Interviewer: The target is a bacterial carboxymuconolactone decarboxylase family protein: MHEHLPDIYVSFRDRFGAVAAQQDALASAVDAAGPLDAKTTRLVKLGIAVGAQAEGAVRSNVRKALDAGATVAEIEQVILLGLTTRGFPAVVAAWQWMNDVVGERR

The starting antibody Fv, numbered sequentially along each chain, is: VH: QVQLQESGPGLVKPSETLSLTCAVSGHSIDIFSALGWIRQPPGRGLEWIGSIYYGGTTKTNPSLKSRATISVDTSKNQFSLKLNSVTAADTAVYYCARHKPGSRAFGYWGQGTLVTVSS VL: DIQLTQSPSFLSASVGDRVTIICRASQGIELQLAWYQQKPGKAPKLLIYAASSLESGVPSRFSGSGSGTEFTLTISSLQPEDFATYYCQQGWNFPLTFGQGTKVEIK

Backbone model:
Amino acid sequence: MHEHLPDIYVSFRDRFGAVAAQQDALASAVDAAGPLDAKTTRLVKLGIAVGAQAEGAVRSNVRKALDAGATVAEIEQVILLGLTTRGFPAVVAAWQWMNDVVGERR
Amino acid sequence: QVQLQESGPGLVKPSETLSLTCAVSGHSIDIFSALGWIRQPPGRGLEWIGSIYYGGTTKTNPSLKSRATISVDTSKNQFSLKLNSVTAADTAVYYCARHKPGSRAFGYWGQGTLVTVSS
Amino acid sequence: DIQLTQSPSFLSASVGDRVTIICRASQGIELQLAWYQQKPGKAPKLLIYAASSLESGVPSRFSGSGSGTEFTLTISSLQPEDFATYYCQQGWNFPLTFGQGTKVEIK
């Protein structure tokens, strides 16, 4: 990469604003479709992101889980559940990303 | 046209149980239905009491300290609220409502029924 | 619990005015905000859900915007039937909570 660009996520949303708006509406509907509270929803989404090894999604869902009242211990447990489902490299990566987010919020 | 109508006693004595039923017409209570109770004390704002989801899962406002029970009877297309151990603070207009599908907003409301808690 | 604070609590306006009501959440609620209109002696009526989605049958002069912690209901040209109390409601987490209301009266 030879130029500084906005975060690729931000750039994608800017370029495809109408698509991003529909994606936001879908996310809202999914989150509101049932009785799972915000904390449980974010911890489940965190688990999915850990399994996918999706750095941005892990960081985002750690922030959102903390905002929804999840403790660092609960978030660590969700990440550790990846050991028996996804494997050690995925867990260590997610744990690093979690520590980065927790450090930023101090 | 989905319509909701509350019914029940308008006057309840302190320490007794407030019991209301909401009849739903124009649509069956089904797997996409989430139903709720909201109250409004005279001259005050709205307070969510609780909601019930298909299969019987309920969410209730912790401010009511487990005094509220919400149930559904799909064979009668009705759902109900029981509120134990009422006091004058429970005097309010009580609304039943249906959540908009895919939302926690309330798309359909009953007309409301005033329940007064008085000796 | 998520507290919603509406501004102003009371508003006096004339027919034809542009009216703006603000709802602020005590924490981020993403797009999980609804707006209701309530007239005296009547049940609330849903106007806006998911921050900006207009409910079917609601006039297009009503619009919603915002995300996260600050949300706005706008009435572009106030009509006589719009004098009412307006409430916001969050759906992001239980318990579901409402703002304290904004009463819009005729000047």
């Amino acid at each position: 990469m030879h130029e500084h660009l906005p975060d690729i996520y931000v750039s994608f949303r800017d370029r495809f604003g109408a698509v991003a708006a529909q994606q936001d509406a879908l996310a809202s509907a999914v989150d509101a479709a049932g009785p799972l509270d915000a904390k449980t929803t974010r911890l489940v989404k965190l688990g999915i992101a850990v399994g996918a090894q999706a750095e941005g999604a892990v960081r985002s869902n750690v922030r959102k889980a903390l905002d929804a009242g999840a403790t660092v211990a609960e978030i660590e447990q969700v990440i550790l559940l990846g050991l028996t489902t996804r494997g050690f490299p995925a867990v260590v990566a997610a744990w690093q990303w979690m520590n980065d987010v927790v450090g930023e919020r101090r | 046209q989905v319509q909701l109508q509350e019914s029940g006693p308008g006057l309840v004595k302190p320490s007794e149980t407030l019991s209301l039923t909401c009849a739903v017409s124009g649509h069956s209570i089904d797997i996409f239905s989430a139903l709720g109770w909201i109250r409004q004390p005279p001259g005050r704002g709205l307070e969510w009491i609780g909601s019930i989801y298909y299969g019987g899962t309920t969410k209730t406002n912790p401010s009511l300290k487990s005094r509220a029970t919400i149930s559904v009877d799909t064979s009668k297309n009705q759902f109900s609220l029981k509120l134990n151990s009422v006091t004058a603070a429970d005097t309010a207009v009580y609304y039943c409502a249906r959540h908009k599908p895919g939302s926690r907003a309330f798309g359909y409301w009953g007309q409301g029924t005033l329940v007064t808690v008085s000796s | 619990d998520i507290q919603l604070t509406q501004s102003p609590s009371f508003l006096s306006a004339s027919v034809g005015d542009r009216v703006t009501i603000i709802c602020r959440a005590s924490q981020g609620i993403e797009l999980q905000l609804a707006w209701y209109q309530q007239k005296p002696g009547k049940a609330p009526k849903l106007l806006i859900y998911a921050a900006s989605s207009l409910e079917s049958g609601v006039p297009s002069r009503f619009s919603g915007s915002g995300s996260g912690t600050e949300f706005t209901l706008t009435i572009s040209s106030l009509q006589p039937e719009d004098f009412a109390t307006y409430y916001c409601q969050q759906g992001w987490n239980f318990p579901l909570t409402f703002g304290q209301g904004t009463k819009v009266e005729i000047k």

Designer: All structures and binding outcomes here are computed predictions rather than measurements.

Interviewer: Would a design with light N93S and F94N outcompete the starting sequence for the target?

Designer: No, it would plausibly lose by a wide margin. In the parent sequence, light Asn93 in CDR-L3 hydrogen-bonds to the backbone of target Ala38, while light Phe94 rests against target Pro35 and Asp37. The variant has no reliable pose, so lost ring packing is only a possible explanation.

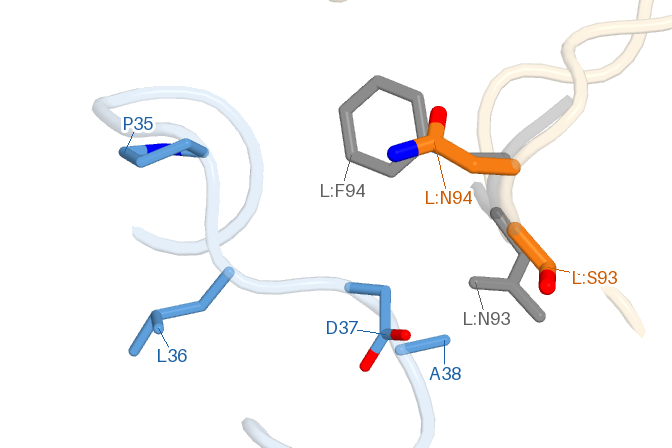
Light F94N and N93S near target Pro35, Asp37 and Ala38, with old side chains gray, new ones orange and target residues blue. Each close-up shows one of several predicted models, with close polar atoms joined by dashes; the discussion ignores those that don't recur across predictions.

Interviewer: Tell me whether heavy K59D and G102S with light F94Y affect binding.

Designer: They seem to: predicted binding weakens sharply. Heavy Lys59 in CDR-H2 hydrogen-bonds to the target's Pro35 backbone, which aspartate, short and normally unable to donate, is unlikely to copy. Heavy Gly102 only grazes the target, and light Phe94 changes again. With no dependable pose, I can't separate the effects.

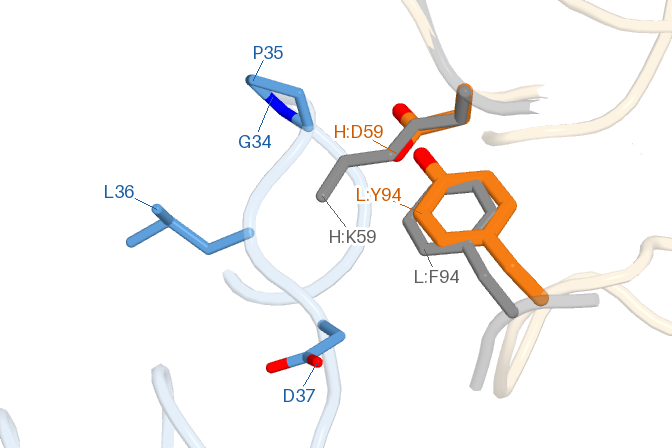
Light F94Y and heavy K59D beside target Gly34 through Asp37.

Interviewer: Can you tell me whether light W92Y and N93D damage the interface?

Designer: No, they likely benefit binding, and both enter the parent sequence. Light Trp92 lies against target Ala38 and Ala68, whereas tyrosine keeps only Ala38. Light Asp93 retains asparagine's packing and backbone hydrogen bond at target Ala38. These contacts don't explain the gain.

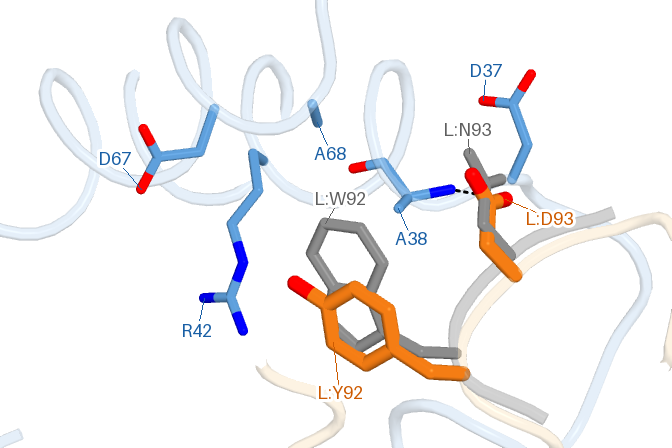
Light N93D and W92Y near target Asp37, Ala38, Arg42 and Ala68.

Interviewer: Report the expected outcome of light L31H and D93W.

Designer: Binding is likely much impaired, and no convincing pose emerges. Light Leu31 in CDR-L1 had rested on target Asp24, and light Asp93 had bonded to target Ala38. Tryptophan may be too bulky for that close approach, though the histidine could also be responsible.

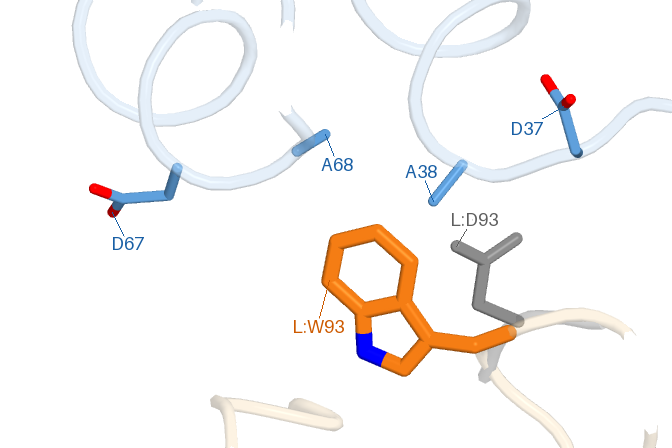
Light D93W with target Asp37, Ala38, Asp67 and Ala68.

Interviewer: Would heavy S33T, K59R and G102F outcompete the parent sequence?

Designer: Yes, plausibly, and all three carry forward. Heavy Gly102 in CDR-H3 only brushed target Ser28, Ala29 and Ala32; phenylalanine settles onto target Ala29 and Ala33. Those small side chains offer a nonpolar surface that a ring could cover well. Heavy Arg59 keeps lysine's contacts with target Pro35, and heavy position 33 makes no lasting contact either way. The ring is a tempting explanation, but it isn't tested alone.

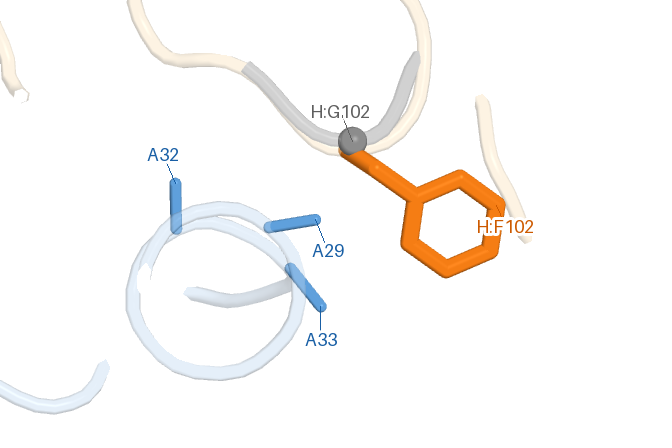
Heavy G102F beside target Ala29, Ala32 and Ala33.

Interviewer: Tell me whether light E30I and Q32V affect binding.

Designer: They appear to: predicted binding weakens. Light Glu30, although close to the like-charged target Asp31, forms salt bridges with target Arg42 and Lys64. Light Gln32 hydrogen-bonds to the target's Ser28 backbone. Both replacements simply lean on that serine, and heavy Arg59 stops packing against target Pro35. I suspect the new nonpolar contact doesn't repay the lost charge pairing.

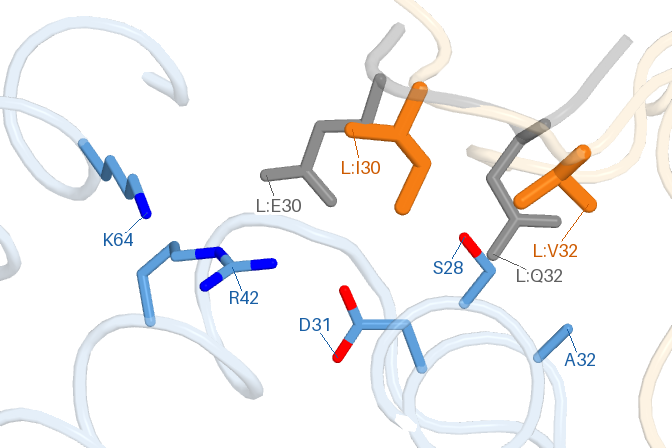
Light E30I and Q32V near target Ser28, Asp31, Arg42 and Lys64.

Interviewer: Do light Q32T and F94D damage the interface?

Designer: Yes, binding likely suffers badly, with no trustworthy pose. Threonine may be too short to reproduce light Gln32's bond to target Ser28. At light position 94, aspartate replaces the ring that covered target Pro35 and could put negative charge beside target Asp37.

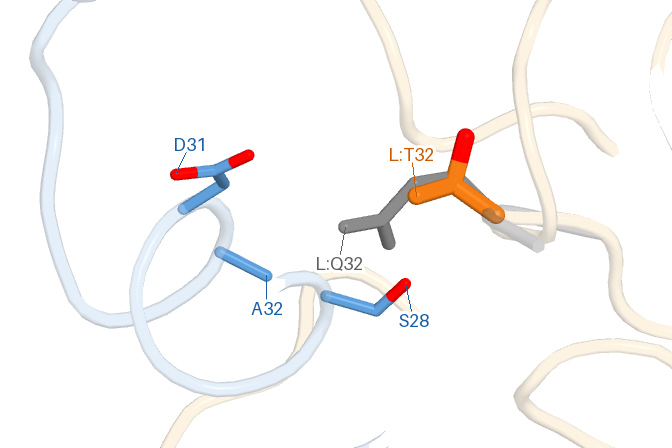
Light Q32T, laid onto the parent's pose, with target Ser28, Asp31 and Ala32.

Interviewer: What is the expected outcome of light Q32R and F94Y?

Designer: Binding is likely far weaker than the parent's. Light Arg32 trades the bond to target Ser28 for packing and a salt bridge with target Asp31. Light Tyr94 still lies against target Pro35 and Asp37. The contacts don't account for so large a drop, and an added salt bridge evidently guarantees nothing.

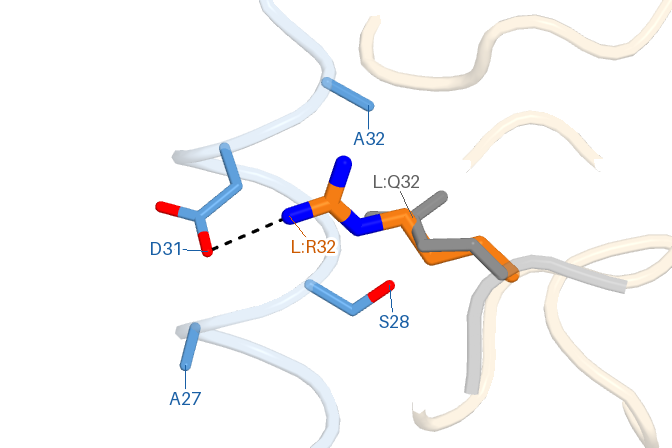
Light Q32R near target Ala27, Ser28, Asp31 and Ala32.

Interviewer: Would heavy F102V with light Y92H outcompete the parent sequence?

Designer: No, it would plausibly lose. Heavy Val102 keeps target Ala29 but no longer reaches Ala33 as phenylalanine does. Light His92 only skims target Ala38, where tyrosine sits firmly. Both side chains shrink, so reduced coverage of these alanines is a reasonable inference.

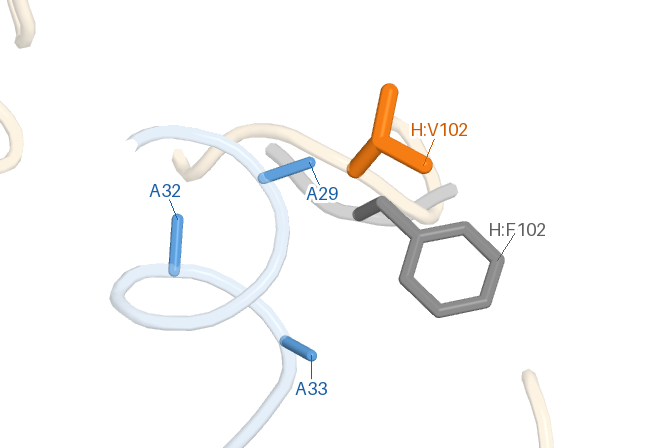
Heavy F102V with target Ala29, Ala32 and Ala33.

Interviewer: Tell me whether heavy T57H and light Y92L affect binding.

Designer: They seem to: modelled binding falls. Heavy His57 in CDR-H2 touches target Pro35 as threonine does, and light Leu92 touches target Ala38 as tyrosine does. The partners are unchanged, so the contacts leave this loss unexplained.

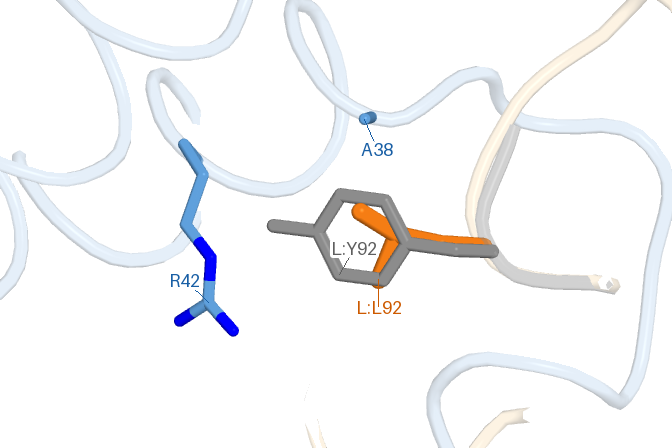
Light Y92L beside target Ala38 and Arg42.

Interviewer: Would light E30D, D93N and F94N damage the interface?

Designer: Yes, binding likely suffers severely, and the pose is uncertain. Aspartate keeps light Glu30's charge but has less reach toward target Arg42 and Lys64. Light Asn93 restores the starting residue, removing a negative charge near target Asp37. Light Asn94 again gives up the ring over target Pro35, which may matter more than that relief.

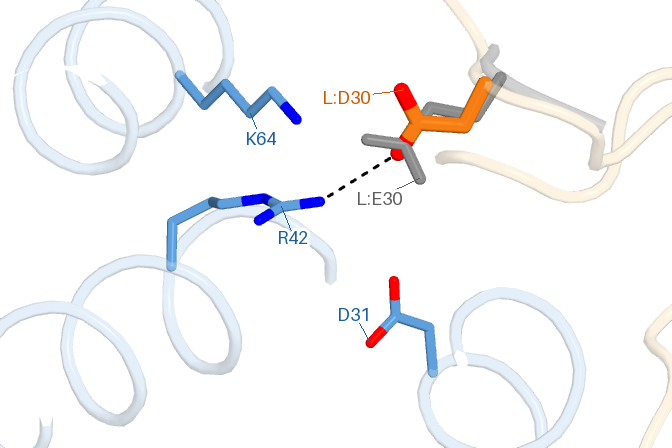
Light E30D with target Asp31, Arg42 and Lys64.

Interviewer: Report the expected outcome of heavy Y53F with light L31R.

Designer: Binding is likely impaired. Heavy Phe53 in CDR-H2 preserves tyrosine's packing on target Gly34 and Pro35. Light Arg31 only brushes target Asp24 and Ser28, whereas leucine sits against Asp24. Despite the opposite charges, no salt bridge appears, so looser packing may contribute.

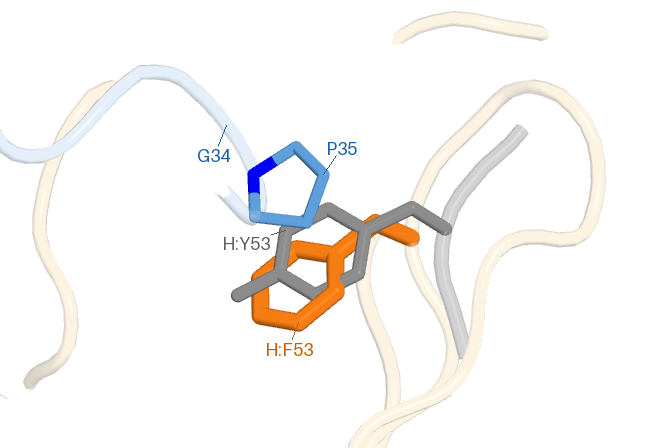
Heavy Y53F beside target Gly34 and Pro35.

Interviewer: Would heavy F102L and R104D with light Q32V outcompete the parent sequence?

Designer: No, they would plausibly lose heavily, and there is no credible pose. Heavy Arg104 in CDR-H3 rests on target Ala32 and hydrogen-bonds to the backbone of target Asp31, Gly34 and Leu36, where a helix runs into a loop. Arginine suits backbone carbonyls, which aspartate would tend to repel. Still, heavy Phe102's ring and light Gln32's hydrogen-bonding group go too, so the cause isn't isolated.

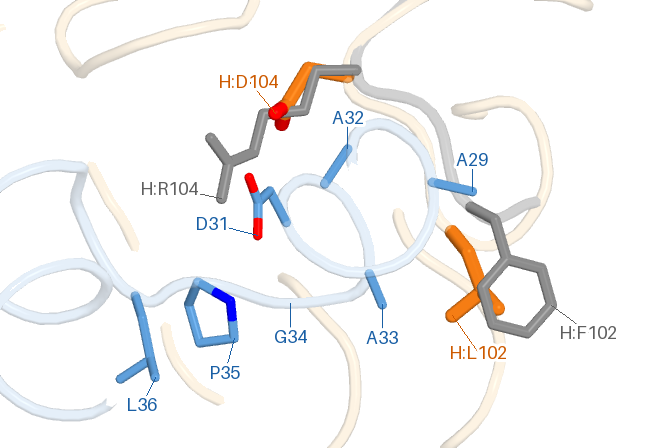
Heavy R104D and F102L, laid onto the parent's pose, with target Ala29 and Asp31 through Leu36.

Interviewer: Tell me whether heavy G55D and light Q32L affect binding.

Designer: They seem to: predicted binding improves, and both join the parent sequence. Light Leu32 exchanges glutamine's bond to target Ser28 for packing against Ser28 and Ala32, perhaps fitting this helix face better. Heavy position 55 has no lasting contact before or after. Elsewhere, heavy Tyr53 gains a hydrogen bond to the target's Gly34 backbone, while light Glu30 gains one to target Ser28 and packs against Asp31. The pair may let the whole interface settle more closely.

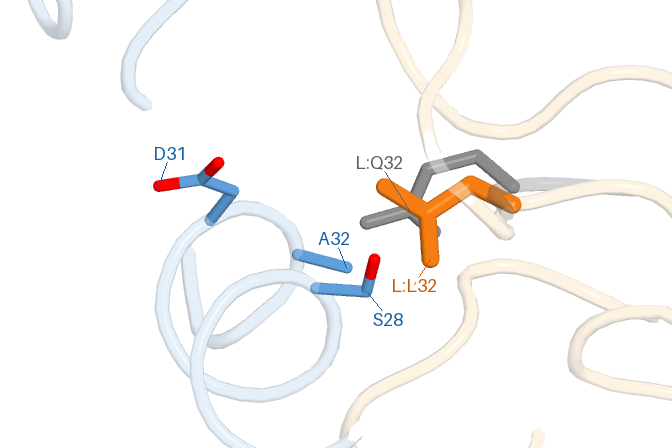
Light Q32L with target Ser28, Asp31 and Ala32.

Interviewer: Do light Q27L, L32D and Y92H damage the interface?

Designer: Yes, binding likely suffers. Light position 27 hardly touches target Asp67 either way. Light Asp32 hydrogen-bonds to target Ser28 but gives up leucine's packing. Light His92 loosens on target Ala38 and lacks the hydrogen bond tyrosine now makes to target Arg42. Light Glu30 regains its salt bridge with target Lys64 but loses its bond to Ser28 and packing on Asp31, and light Leu31 leaves target Ala25. The new polar contacts apparently don't compensate.

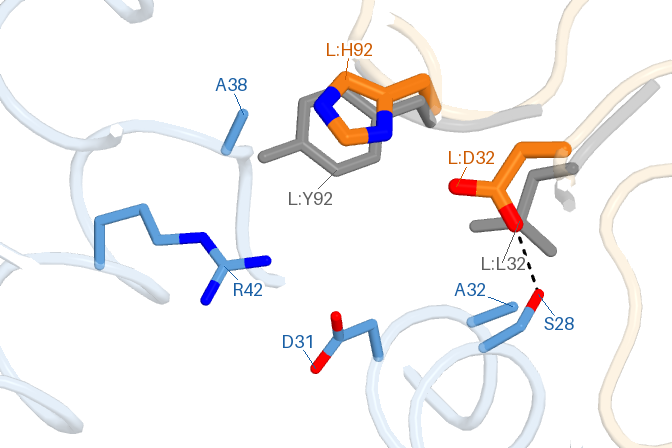
Light L32D and Y92H near target Ser28, Ala32, Ala38 and Arg42.

Interviewer: What is the expected outcome of heavy S103I with light E30G?

Designer: Binding is likely greatly impaired. Heavy position 103 only grazes target Ala32, as serine or isoleucine. Light Gly30 gives up glutamate's salt bridge with target Arg42, its hydrogen bond to Ser28 and its packing along the helix. Light Leu31 also slips off target Ala25. Losing the glutamate looks the likelier cause.

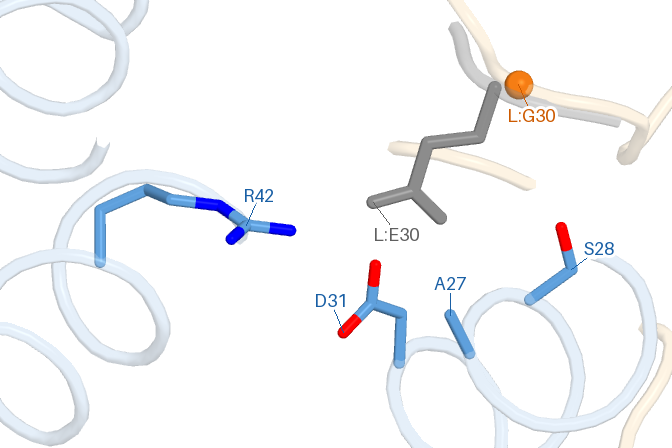
Light E30G with target Ala27, Ser28, Asp31 and Arg42.

Interviewer: Would light L32H and F94L outcompete the parent sequence?

Designer: No, they would plausibly fall far behind. Light His32 keeps target Ser28 but loses Ala32. Light Leu94 scarcely reaches target Pro35 and leaves Asp37, suggesting that hydrophobicity alone can't replace the ring. Light Glu30 again picks up target Lys64 at the expense of Ser28 and Asp31, and light Leu31 loses target Ala25.

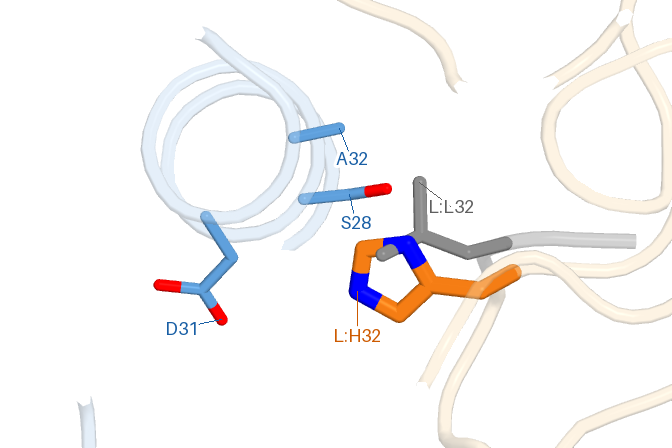
Light L32H beside target Ser28, Asp31 and Ala32.

Interviewer: Tell me whether heavy Y53F and light D93T affect binding.

Designer: They appear to: predicted binding weakens. Heavy Phe53 still covers target Gly34 and Pro35, but without the hydroxyl it loses the bond to Gly34's backbone. Light Thr93 avoids aspartate's like-charge pairing with target Asp37, yet loses the backbone bond to Ala38 and hardly touches it. Either missing bond could contribute.

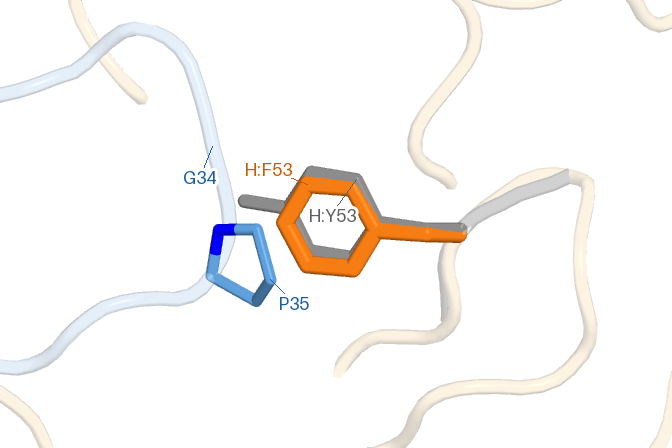
Heavy Y53F with target Gly34 and Pro35.

Interviewer: Which design comes out best overall?

Designer: The one carrying heavy S33T, G55D, K59R and G102F with light Q32L, W92Y and N93D. It is predicted to bind far better than the start, with moderate confidence in the interface. Its sequence is: VH: QVQLQESGPGLVKPSETLSLTCAVSGHSIDIFTALGWIRQPPGRGLEWIGSIYYDGTTRTNPSLKSRATISVDTSKNQFSLKLNSVTAADTAVYYCARHKPFSRAFGYWGQGTLVTVSS VL: DIQLTQSPSFLSASVGDRVTIICRASQGIELLLAWYQQKPGKAPKLLIYAASSLESGVPSRFSGSGSGTEFTLTISSLQPEDFATYYCQQGYDFPLTFGQGTKVEIK

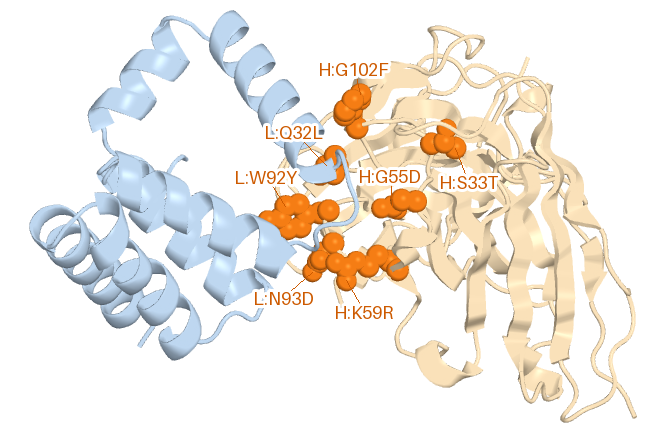
The whole final complex, with the target pale blue, the binder pale orange and side chains that differ from the start as orange spheres.

Interviewer: What does this target want from a binder?

Designer: The predictions favor hydrogen bonds to the backbone in and around the target's Ala33 to Asp37 loop. Heavy Arg104, Arg59 and Tyr53 supply them, and light Asp93 adds one at target Ala38. Heavy Thr57 and light Phe94 rest against target Pro35.

On the neighboring helix, they favor nonpolar side chains with enough reach: heavy Phe102 over target Ala29 and Ala33, light Leu32 against target Ser28 and Ala32, and light Leu31 against target Asp24 and Ala25. Target Arg42 pairs with a long acidic side chain, light Glu30, and with light Tyr92, which also covers target Ala38.

They disfavor replacing light Phe94, even with tyrosine, since every design that does so drops sharply. They also discourage shortening or neutralizing light Glu30, making heavy positions 59 or 104 acidic, shrinking heavy Phe102 or light Tyr92, and trading helix packing for charged contacts. Every edit comes with others, so each of these preferences remains an inference.